User: The target is a PAS domain-containing protein from Echinicola: MISNKQLKYSHKKTPLKCWDIYIQSVFSKKLPSSLEKDQATLEYFESRFNWSTGLDMLKESYDALVLTDLNESILWVNQGFQKMTGYVPQFAIGKKPSFLQGEDTSPLALRDFKKKLAVDSPFRLKLINYKFDQSPYLCEIHIFPMKNESGNTSHLLALETEI

The starting nanobody, numbered sequentially like the target, is: QVQLQESGGGLVQAGGSLRLSCAASGNLDDDYQMGWYRQAPGKERELVAGILGEDVAQYADSVKGRFTISRDNAKNTVYLQMNSLKPEDTAVYYCAVARLPTGGPFRRTTYWGQGTQVTVSS

In silico complex, binder last:
């Protein structure tokens, strides 16, 4: 298995050169699904960080993905995060997701979040967050502790849905 | 408290250009978001362009390639360069500064300017 898990069709012979060029032109206008891009990126991180947890959570429905370290510093967000929140990845990376909170974000929901983090198991919560244009939205967040080979949580992966 | 002083609006013919300015009082750290919004009659206020920190800019699709937002941190001033103006750009333009939460008690606070009229005639 190639460690970067991007075994492109360039390592497999395409059946038809001219037809393949035409098909690539059509596909460039119909980009691969966001799930395929998200899967490939998270497989890269899985290999880099030696996660034992696996990526089966990606079978669930989501609008956005957020990957953080244990200090909640954002390492990566998917394209759906920008669509949902309006914030570009360049701004979000290095920040804590709390920058999305605002006046209507429930203090009780935030306390519940902190308690559930300590359990070190997947959990869900709902928070009101704020978009770049400052409009509020209700976000359902499904948090997955990502464990390394030693069984220790090394990262948090959030699957987020605007509801 | 943050106070905003807007300038640069006016009447311009289609295809023309205007530059809006918004000076903010006080010190703004990296946790402030600055931007321009607009509101046409009978419509809701919409984001036009925003800037985060020194150089991360975002634009509404309707203005990409025509408008450029920039920031002069020494003057705490944000600019909106508007080129190739269209009648559909006619609106009151508002500057806004939003303080984003820093991890303590959550206080997303947004300060708005009074607005400046931009009118694009055909």
């Amino acid at each position: 298995m190639i460690s970067n898990k991007q075994l492109k069709y360039s390592h497999k012979k395409t059946p038809l050169k001219c037809w393949d060029i035409y098909i690539q032109s059509v596909f460039s206008k119909k980009l691969p699904s966001s799930l395929e891009k998200d899967q490939a990126t998270l497989e890269y991180f899985e290999s880099r960080f030696n996660w034992s947890t696996g990526l089966d959570m990606l079978k669930e429905s989501y609008d956005a993905l957020v990957l953080t370290d244990l200090n909640e510093s954002i390492l990566w967000v998917n394209q759906g995060f920008q669509k949902m929140t309006g914030y570009v990845p360049q701004f979000a990376i290095g920040k804590k997701p709390s920058f999305l909170q605002g006046e209507d974000t429930s203090p009780l929901a935030l306390r519940d979040f902190k308690k559930k983090l300590a359990v070190d198991s997947p959990f869900r919560l709902k928070l009101i967050n704020y978009k770049f244009d400052q409009s509020p939205y209700l976000c359902e967040i499904h948090i997955f502790p990502m464990k390394n080979e030693s069984g220790n949580t090394s990262h948090l992966l959030a699957l987020e849905t605007e509801i | 408290q943050v106070q905003l002083q807007e300038s640069g609006g006016g009447l311009v013919q289609a295809g023309g250009s205007l530059r809006l300015s918004c000076a903010a009082s006080g010190n703004l750290d990296d946790d402030y978001q600055m931007g321009w919004y607009r509101q046409a009659p009978g419509k809701e206020r919409e984001l036009v362009a925003g800037i985060l920190g020194e150089d991360v800019a975002q634009y509404a699709d309707s203005v990409k390639g025509r408008f450029t937002i920039s920031r002069d941190n020494a003057k705490n001033t944000v600019y909106l360069q508007m080129n190739s103006l269209k009648p559909e750009d006619t609106a009151v333009y508002y500057c806004a500064v939003a303080r984003l939460p820093t991890g303590g008690p959550f206080r997303r606070t947004t300060y708005w300017g009074q607005g400046t009229q931009v009118t694009v005639s055909s």

Advisor: Every structure and change in binding described here comes from computation, not experiment.

User: The first step changes the binder's G to E at position 50, L to T at position 52 and F to D at position 106. G50 grazes target F132, L52 rests against target Y87, F91 and F132, and F106 has no lasting contact. What happens?

Advisor: The variant scores below the start, which remains the working design. No reliable binding arrangement emerges. Shrinking leucine or adding charge beside aromatic rings may be costly, but the replacements cannot be separated.

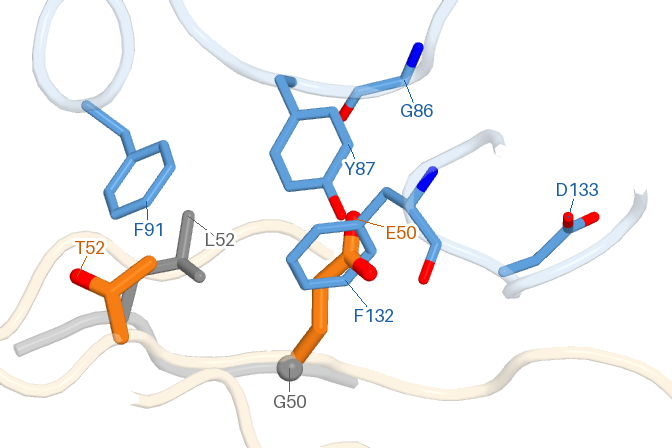
Binder L to T at position 52 and G to E at position 50, overlaid on the earlier pose near target Y87, F91 and F132, with old side chains gray, new ones orange and target residues blue. Only one of the repeated predictions is pictured each time, with dashes for its possible hydrogen bonds; the description keeps to bonds found in a majority of the models.

User: What about L to Y at position 52, on that same aromatic patch, with A to M at position 98, where alanine brushes target Q134?

Advisor: Predicted affinity is lower, so neither is kept. The binder's placement is uncertain, though either larger side chain might crowd the interface.

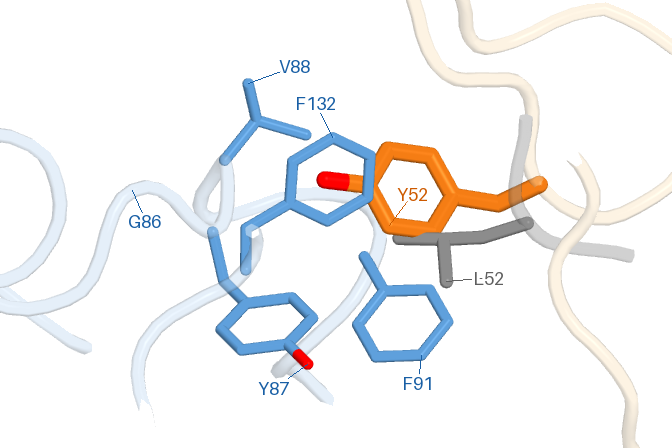
Binder L to Y at position 52, near target Y87, F91 and F132.

User: Binder Q58, in CDR2, hydrogen-bonds to the backbone of target G86 and V88 and touches V88 and F132. How does Q to W at position 58 fare?

Advisor: It scores far below the working design and is dropped. Its contacts are unresolved, but a bulky, rigid ring plausibly fits poorly where slender glutamine reaches the backbone.

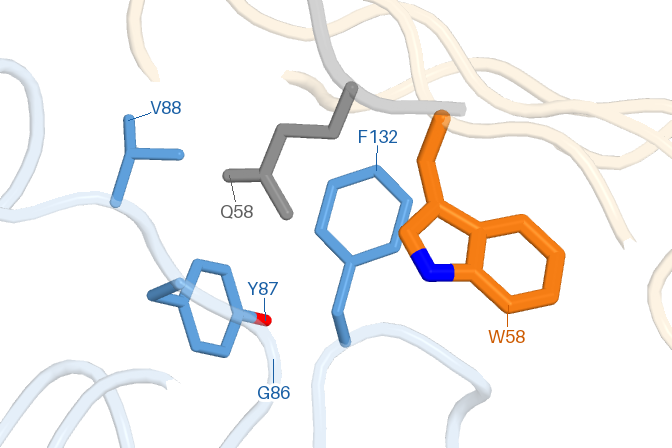
Binder Q to W at position 58, near target G86, V88 and F132.

User: Next is L to V at position 100 in CDR3, where leucine leans on target F91.

Advisor: Predicted affinity is much lower, and leucine stays. There is no dependable model of the complex. Both side chains are hydrophobic, so the likely issue is shape: valine is shorter and may not reach the ring.

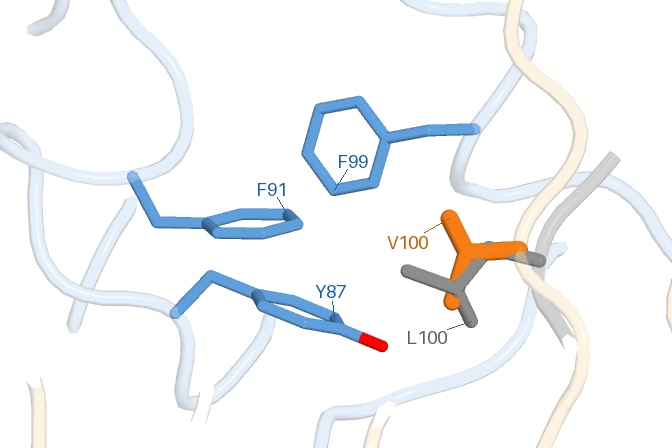
Binder L to V at position 100, near target Y87, F91 and F99.

User: Now come A to G at position 98, P to L at position 101 and R to L at position 108. A98 brushes target Q134, and P101 touches target F99 and Q101. R108 hydrogen-bonds to target Y87 and the backbone of F99 and K131, while lying against G102 and Y130.

Advisor: This combination scores far below the working design and is discarded. The binder cannot be placed with confidence. Losing arginine's hydrogen bonds is a likely cause, although this step does not isolate it.

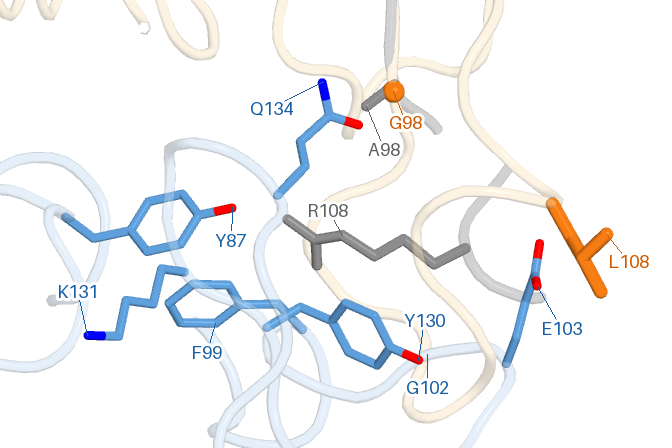
Binder R to L at position 108 and A to G at position 98, overlaid on the earlier pose near target Y87, F99, K131 and Q134.

User: And A to V at position 98 alone, at that light contact with target Q134?

Advisor: Predicted affinity is higher, and V98 joins the working design. Valine packs against target Q134, probably filling space that alanine leaves open. Elsewhere, binder D31 gains a salt bridge to target K95, while binder T110 loses its hydrogen bond to target Q134.

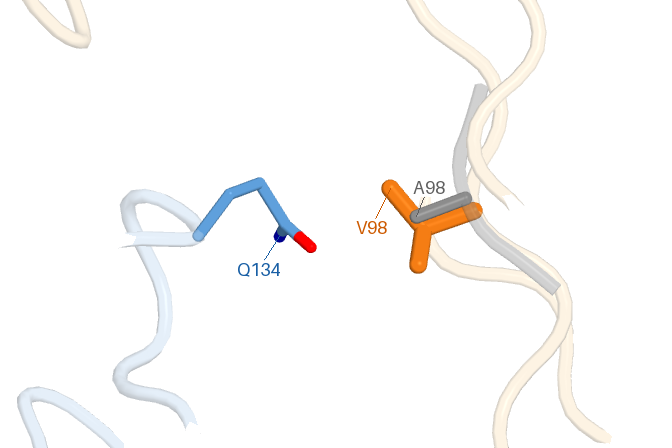
Binder A to V at position 98, beside target Q134.

User: Binder Q33, in CDR1, hydrogen-bonds to target Y87 and the backbone of F132, and also packs against F132. What does Q to M at position 33 do?

Advisor: It scores below the working design, so glutamine remains. Methionine still touches target F132 but makes neither hydrogen bond, and binder L52 loses contact with target Y87. This spot seems to need a polar group despite its aromatic surroundings.

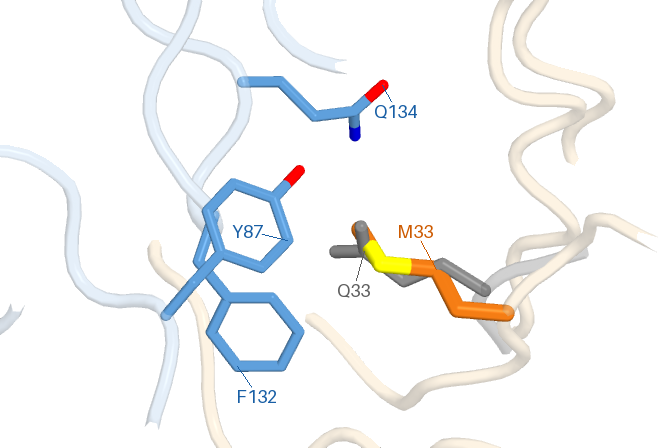
Binder Q to M at position 33, near target Y87, F132 and Q134.

User: The next step combines G to R at position 50, L to I at position 52 and V to I at position 56. G50 skims target F132, L52 meets the aromatic patch, and V56 touches target Q90.

Advisor: Predicted affinity is far lower, and the set is rejected. Without a trustworthy structure, I can only suggest that arginine is too large here or that isoleucine's branching suits the patch poorly.

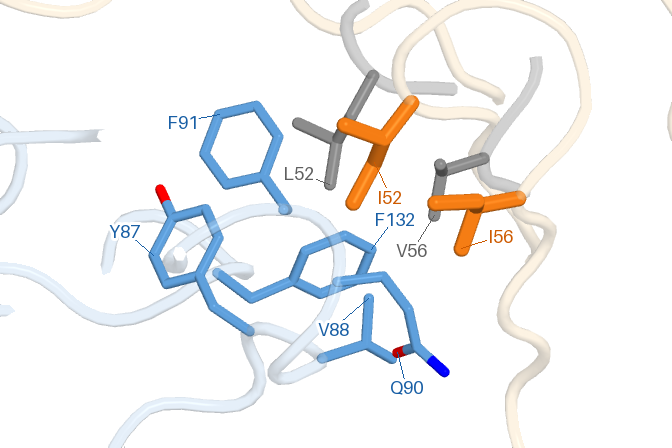
Binder L to I at position 52 and V to I at position 56, near target Y87, Q90, F91 and F132.

User: Suppose V to I at position 56, beside target Q90, comes with P to G at position 105 and F to G at position 106, where neither old residue has a steady partner.

Advisor: That scores above the working design, and all three carry forward. I56 reaches target F91 as well as Q90, while the glycines make no persistent contact. Extra hydrophobic packing or a freer CDR3 loop could explain the gain.

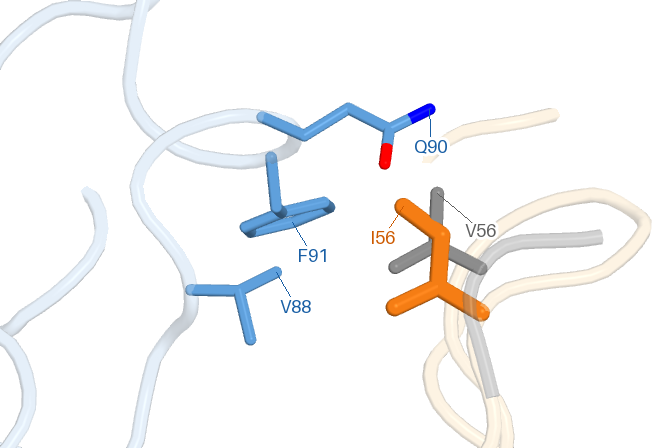
Binder V to I at position 56, near target V88, Q90 and F91.

User: Binder Q58 now bonds to the backbone of target G86 and touches V88 and F132. What about Q to K at position 58?

Advisor: Predicted affinity is about the same, so Q58 stays. Lysine keeps only the contact with target F132. Binder Y37 gains target Q134 and binder T102 gains target F91 and K95, but binder I56 loses F91. These shifts may cancel out.

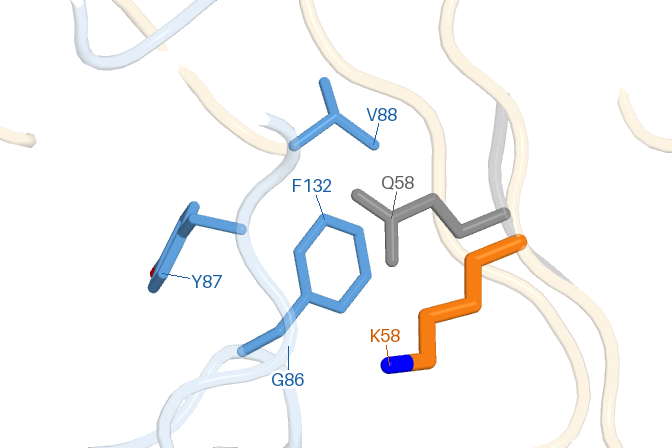
Binder Q to K at position 58, near target G86, V88 and F132.

User: Then comes R to K at position 108. Arginine currently hydrogen-bonds to target Y87 and Q134 and the backbone of F99, Q101 and K131, and lies against Q101, G102 and Y130.

Advisor: Lysine scores far below arginine and is not adopted. It retains only packing with target Y130 and the bond to Q134, which it also lies against. Positive charge alone seems insufficient: arginine's flat guanidinium group can donate hydrogen bonds across a wider span.

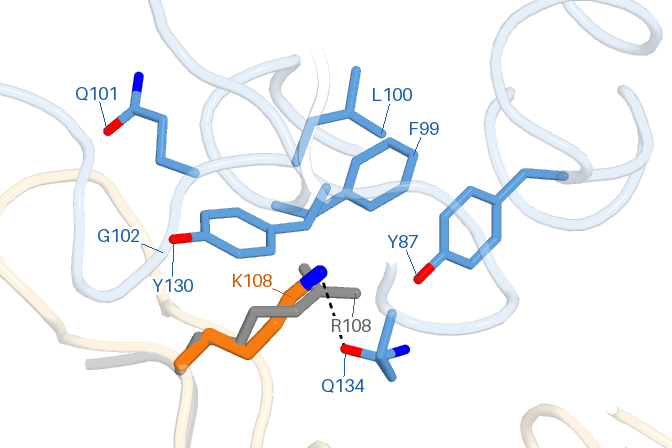
Binder R to K at position 108, near target Y87, F99, Y130 and Q134.

User: What if Q to K at position 58 comes with D to I at position 31 and G to L at position 104? Q58 meets target G86, V88 and F132, while D31 and G104 currently lack stable contacts.

Advisor: The variant scores level with the working design, which stands. K58 bonds to the backbone of target G86 and touches G86 and F132. I31 finds no steady partner, and L104 reaches target L110, F113 and K114. Binder G105's backbone bonds to target Q101, and binder T110 to target Q134. These added contacts do not explain the flat result.

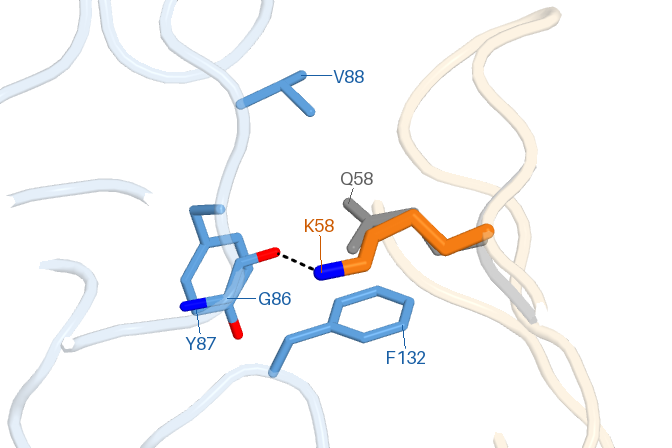
Binder Q to K at position 58, with target G86, Y87, V88 and F132.

User: And just Q to K at position 58 with G to L at position 104, from the same starting contacts?

Advisor: Again predicted affinity hardly moves, and neither is kept. K58 retains the backbone bond to target G86 and contact with F132, L104 touches target F113 and K114, and binder P101 gains target Q101. Flexible lysine appears tolerated, while leucine's extra reach brings no evident benefit.

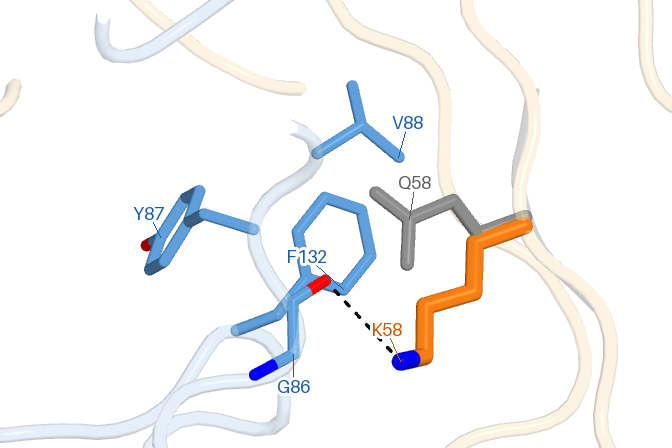
Binder Q to K at position 58, beside target G86, V88 and F132.

User: Next are G to N at position 50, L to I at position 52 and P to F at position 101. G50 grazes target F132, L52 covers target Y87, F91 and F132, and P101 rests on target F99.

Advisor: Together they score far below the working design and are set aside. N50 touches target F132 and bonds to its backbone, but I52 loses F132, and F101 leaves target F99 and only brushes S98. The lost packing may outweigh the new bond, though no single replacement can be blamed.

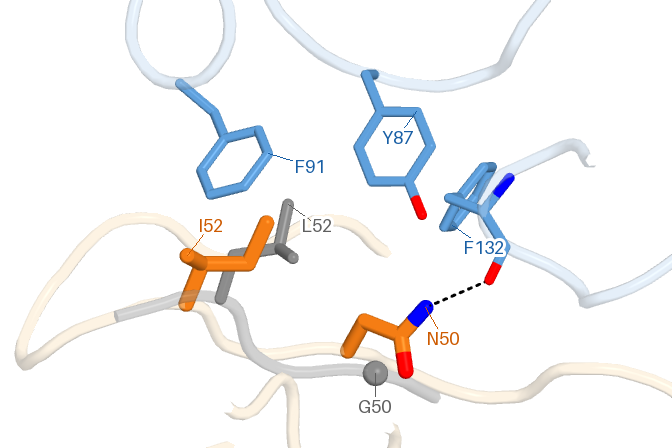
Binder L to I at position 52 and G to N at position 50, near target Y87, F91 and F132.

User: How about R to L at position 108 alone, where arginine bonds to target Y87, Q134 and the nearby backbone?

Advisor: Predicted affinity is much lower, so arginine is retained. No convincing complex emerges. Leucine's side chain cannot form hydrogen bonds, which, alongside the lysine result, suggests that arginine's network is what matters.

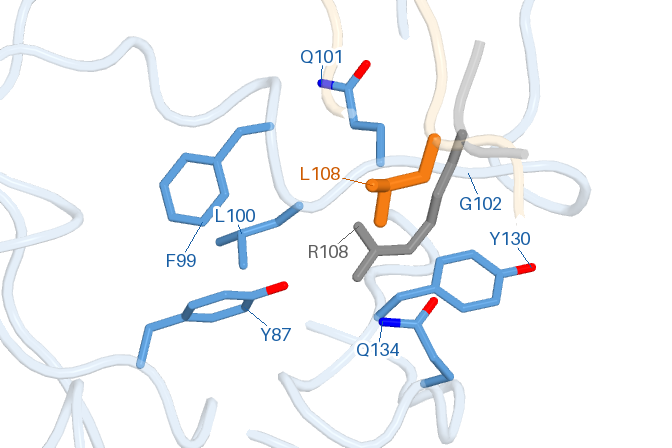
Binder R to L at position 108, near target Y87, F99, Y130 and Q134.

User: Consider P to N at position 101 with G to S at position 103. Proline sits against target F99, and glycine lightly meets target K96 and S98.

Advisor: The pair scores above the working design and is kept. N101 touches target S98, and its backbone bonds to S98 and the backbone of F99. S103's backbone bonds to target K96. Binder T102 gains packing with target K95 and a backbone-to-backbone bond with K96. Binder Y37 gains target Q134, while binder I56 loses target F91. Removing proline frees a backbone NH and may let the loop settle along the target, but serine could contribute too.

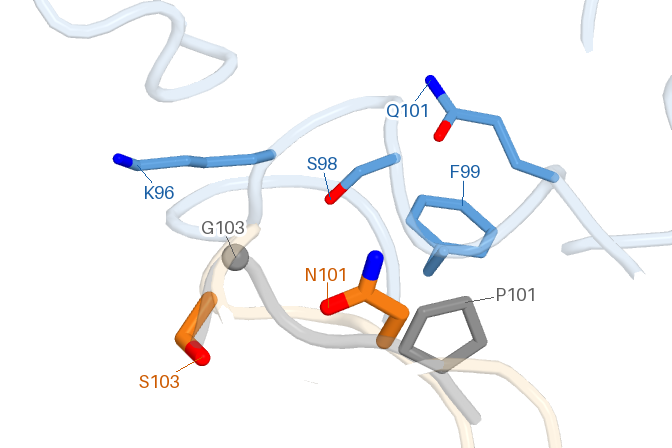
Binder P to N at position 101 and G to S at position 103, near target K96, S98 and F99.

User: Which design is best overall?

Advisor: The best is the resulting working design: QVQLQESGGGLVQAGGSLRLSCAASGNLDDDYQMGWYRQAPGKERELVAGILGEDIAQYADSVKGRFTISRDNAKNTVYLQMNSLKPEDTAVYYCAVVRLNTSGGGRRTTYWGQGTQVTVSS

It carries I56, V98, N101, S103, G105 and G106, and its predicted affinity is far higher than the start's, with a confidently modelled interface.

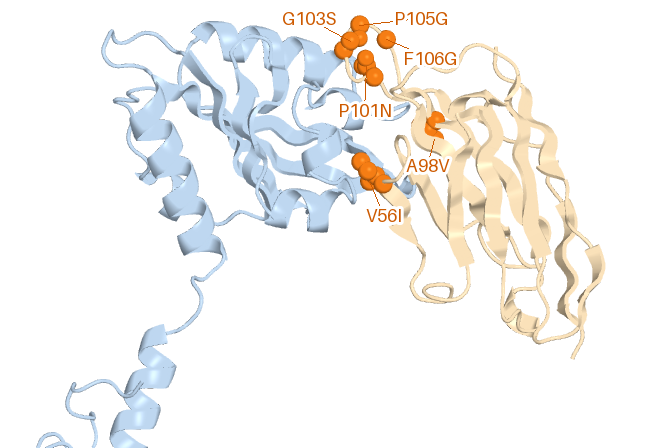
The whole final complex, with the target pale blue, the binder pale orange and side chains that differ from the start as orange spheres.

User: What does this target want from a binder?

Advisor: The predictions favor hydrophobic packing on target Y87, F91 and F132, combined with precise hydrogen bonds. On the binder, that means arginine at 108 and glutamine at 33 to bond with target Y87 and nearby backbone, leucine at 100 to reach target F91, and valine at 98 against target Q134.

With less certainty, because the replacements come in groups, they favor keeping binder G50 and L52, using isoleucine at 56, and having glycines at 105 and 106. The same goes for N101 and S103, in a loop whose backbone bonds to target K96, S98 and F99.

Binder position 58 accepts glutamine or lysine. The predictions argue against tryptophan there, methionine at 33, valine at 100, and leucine or even lysine at 108.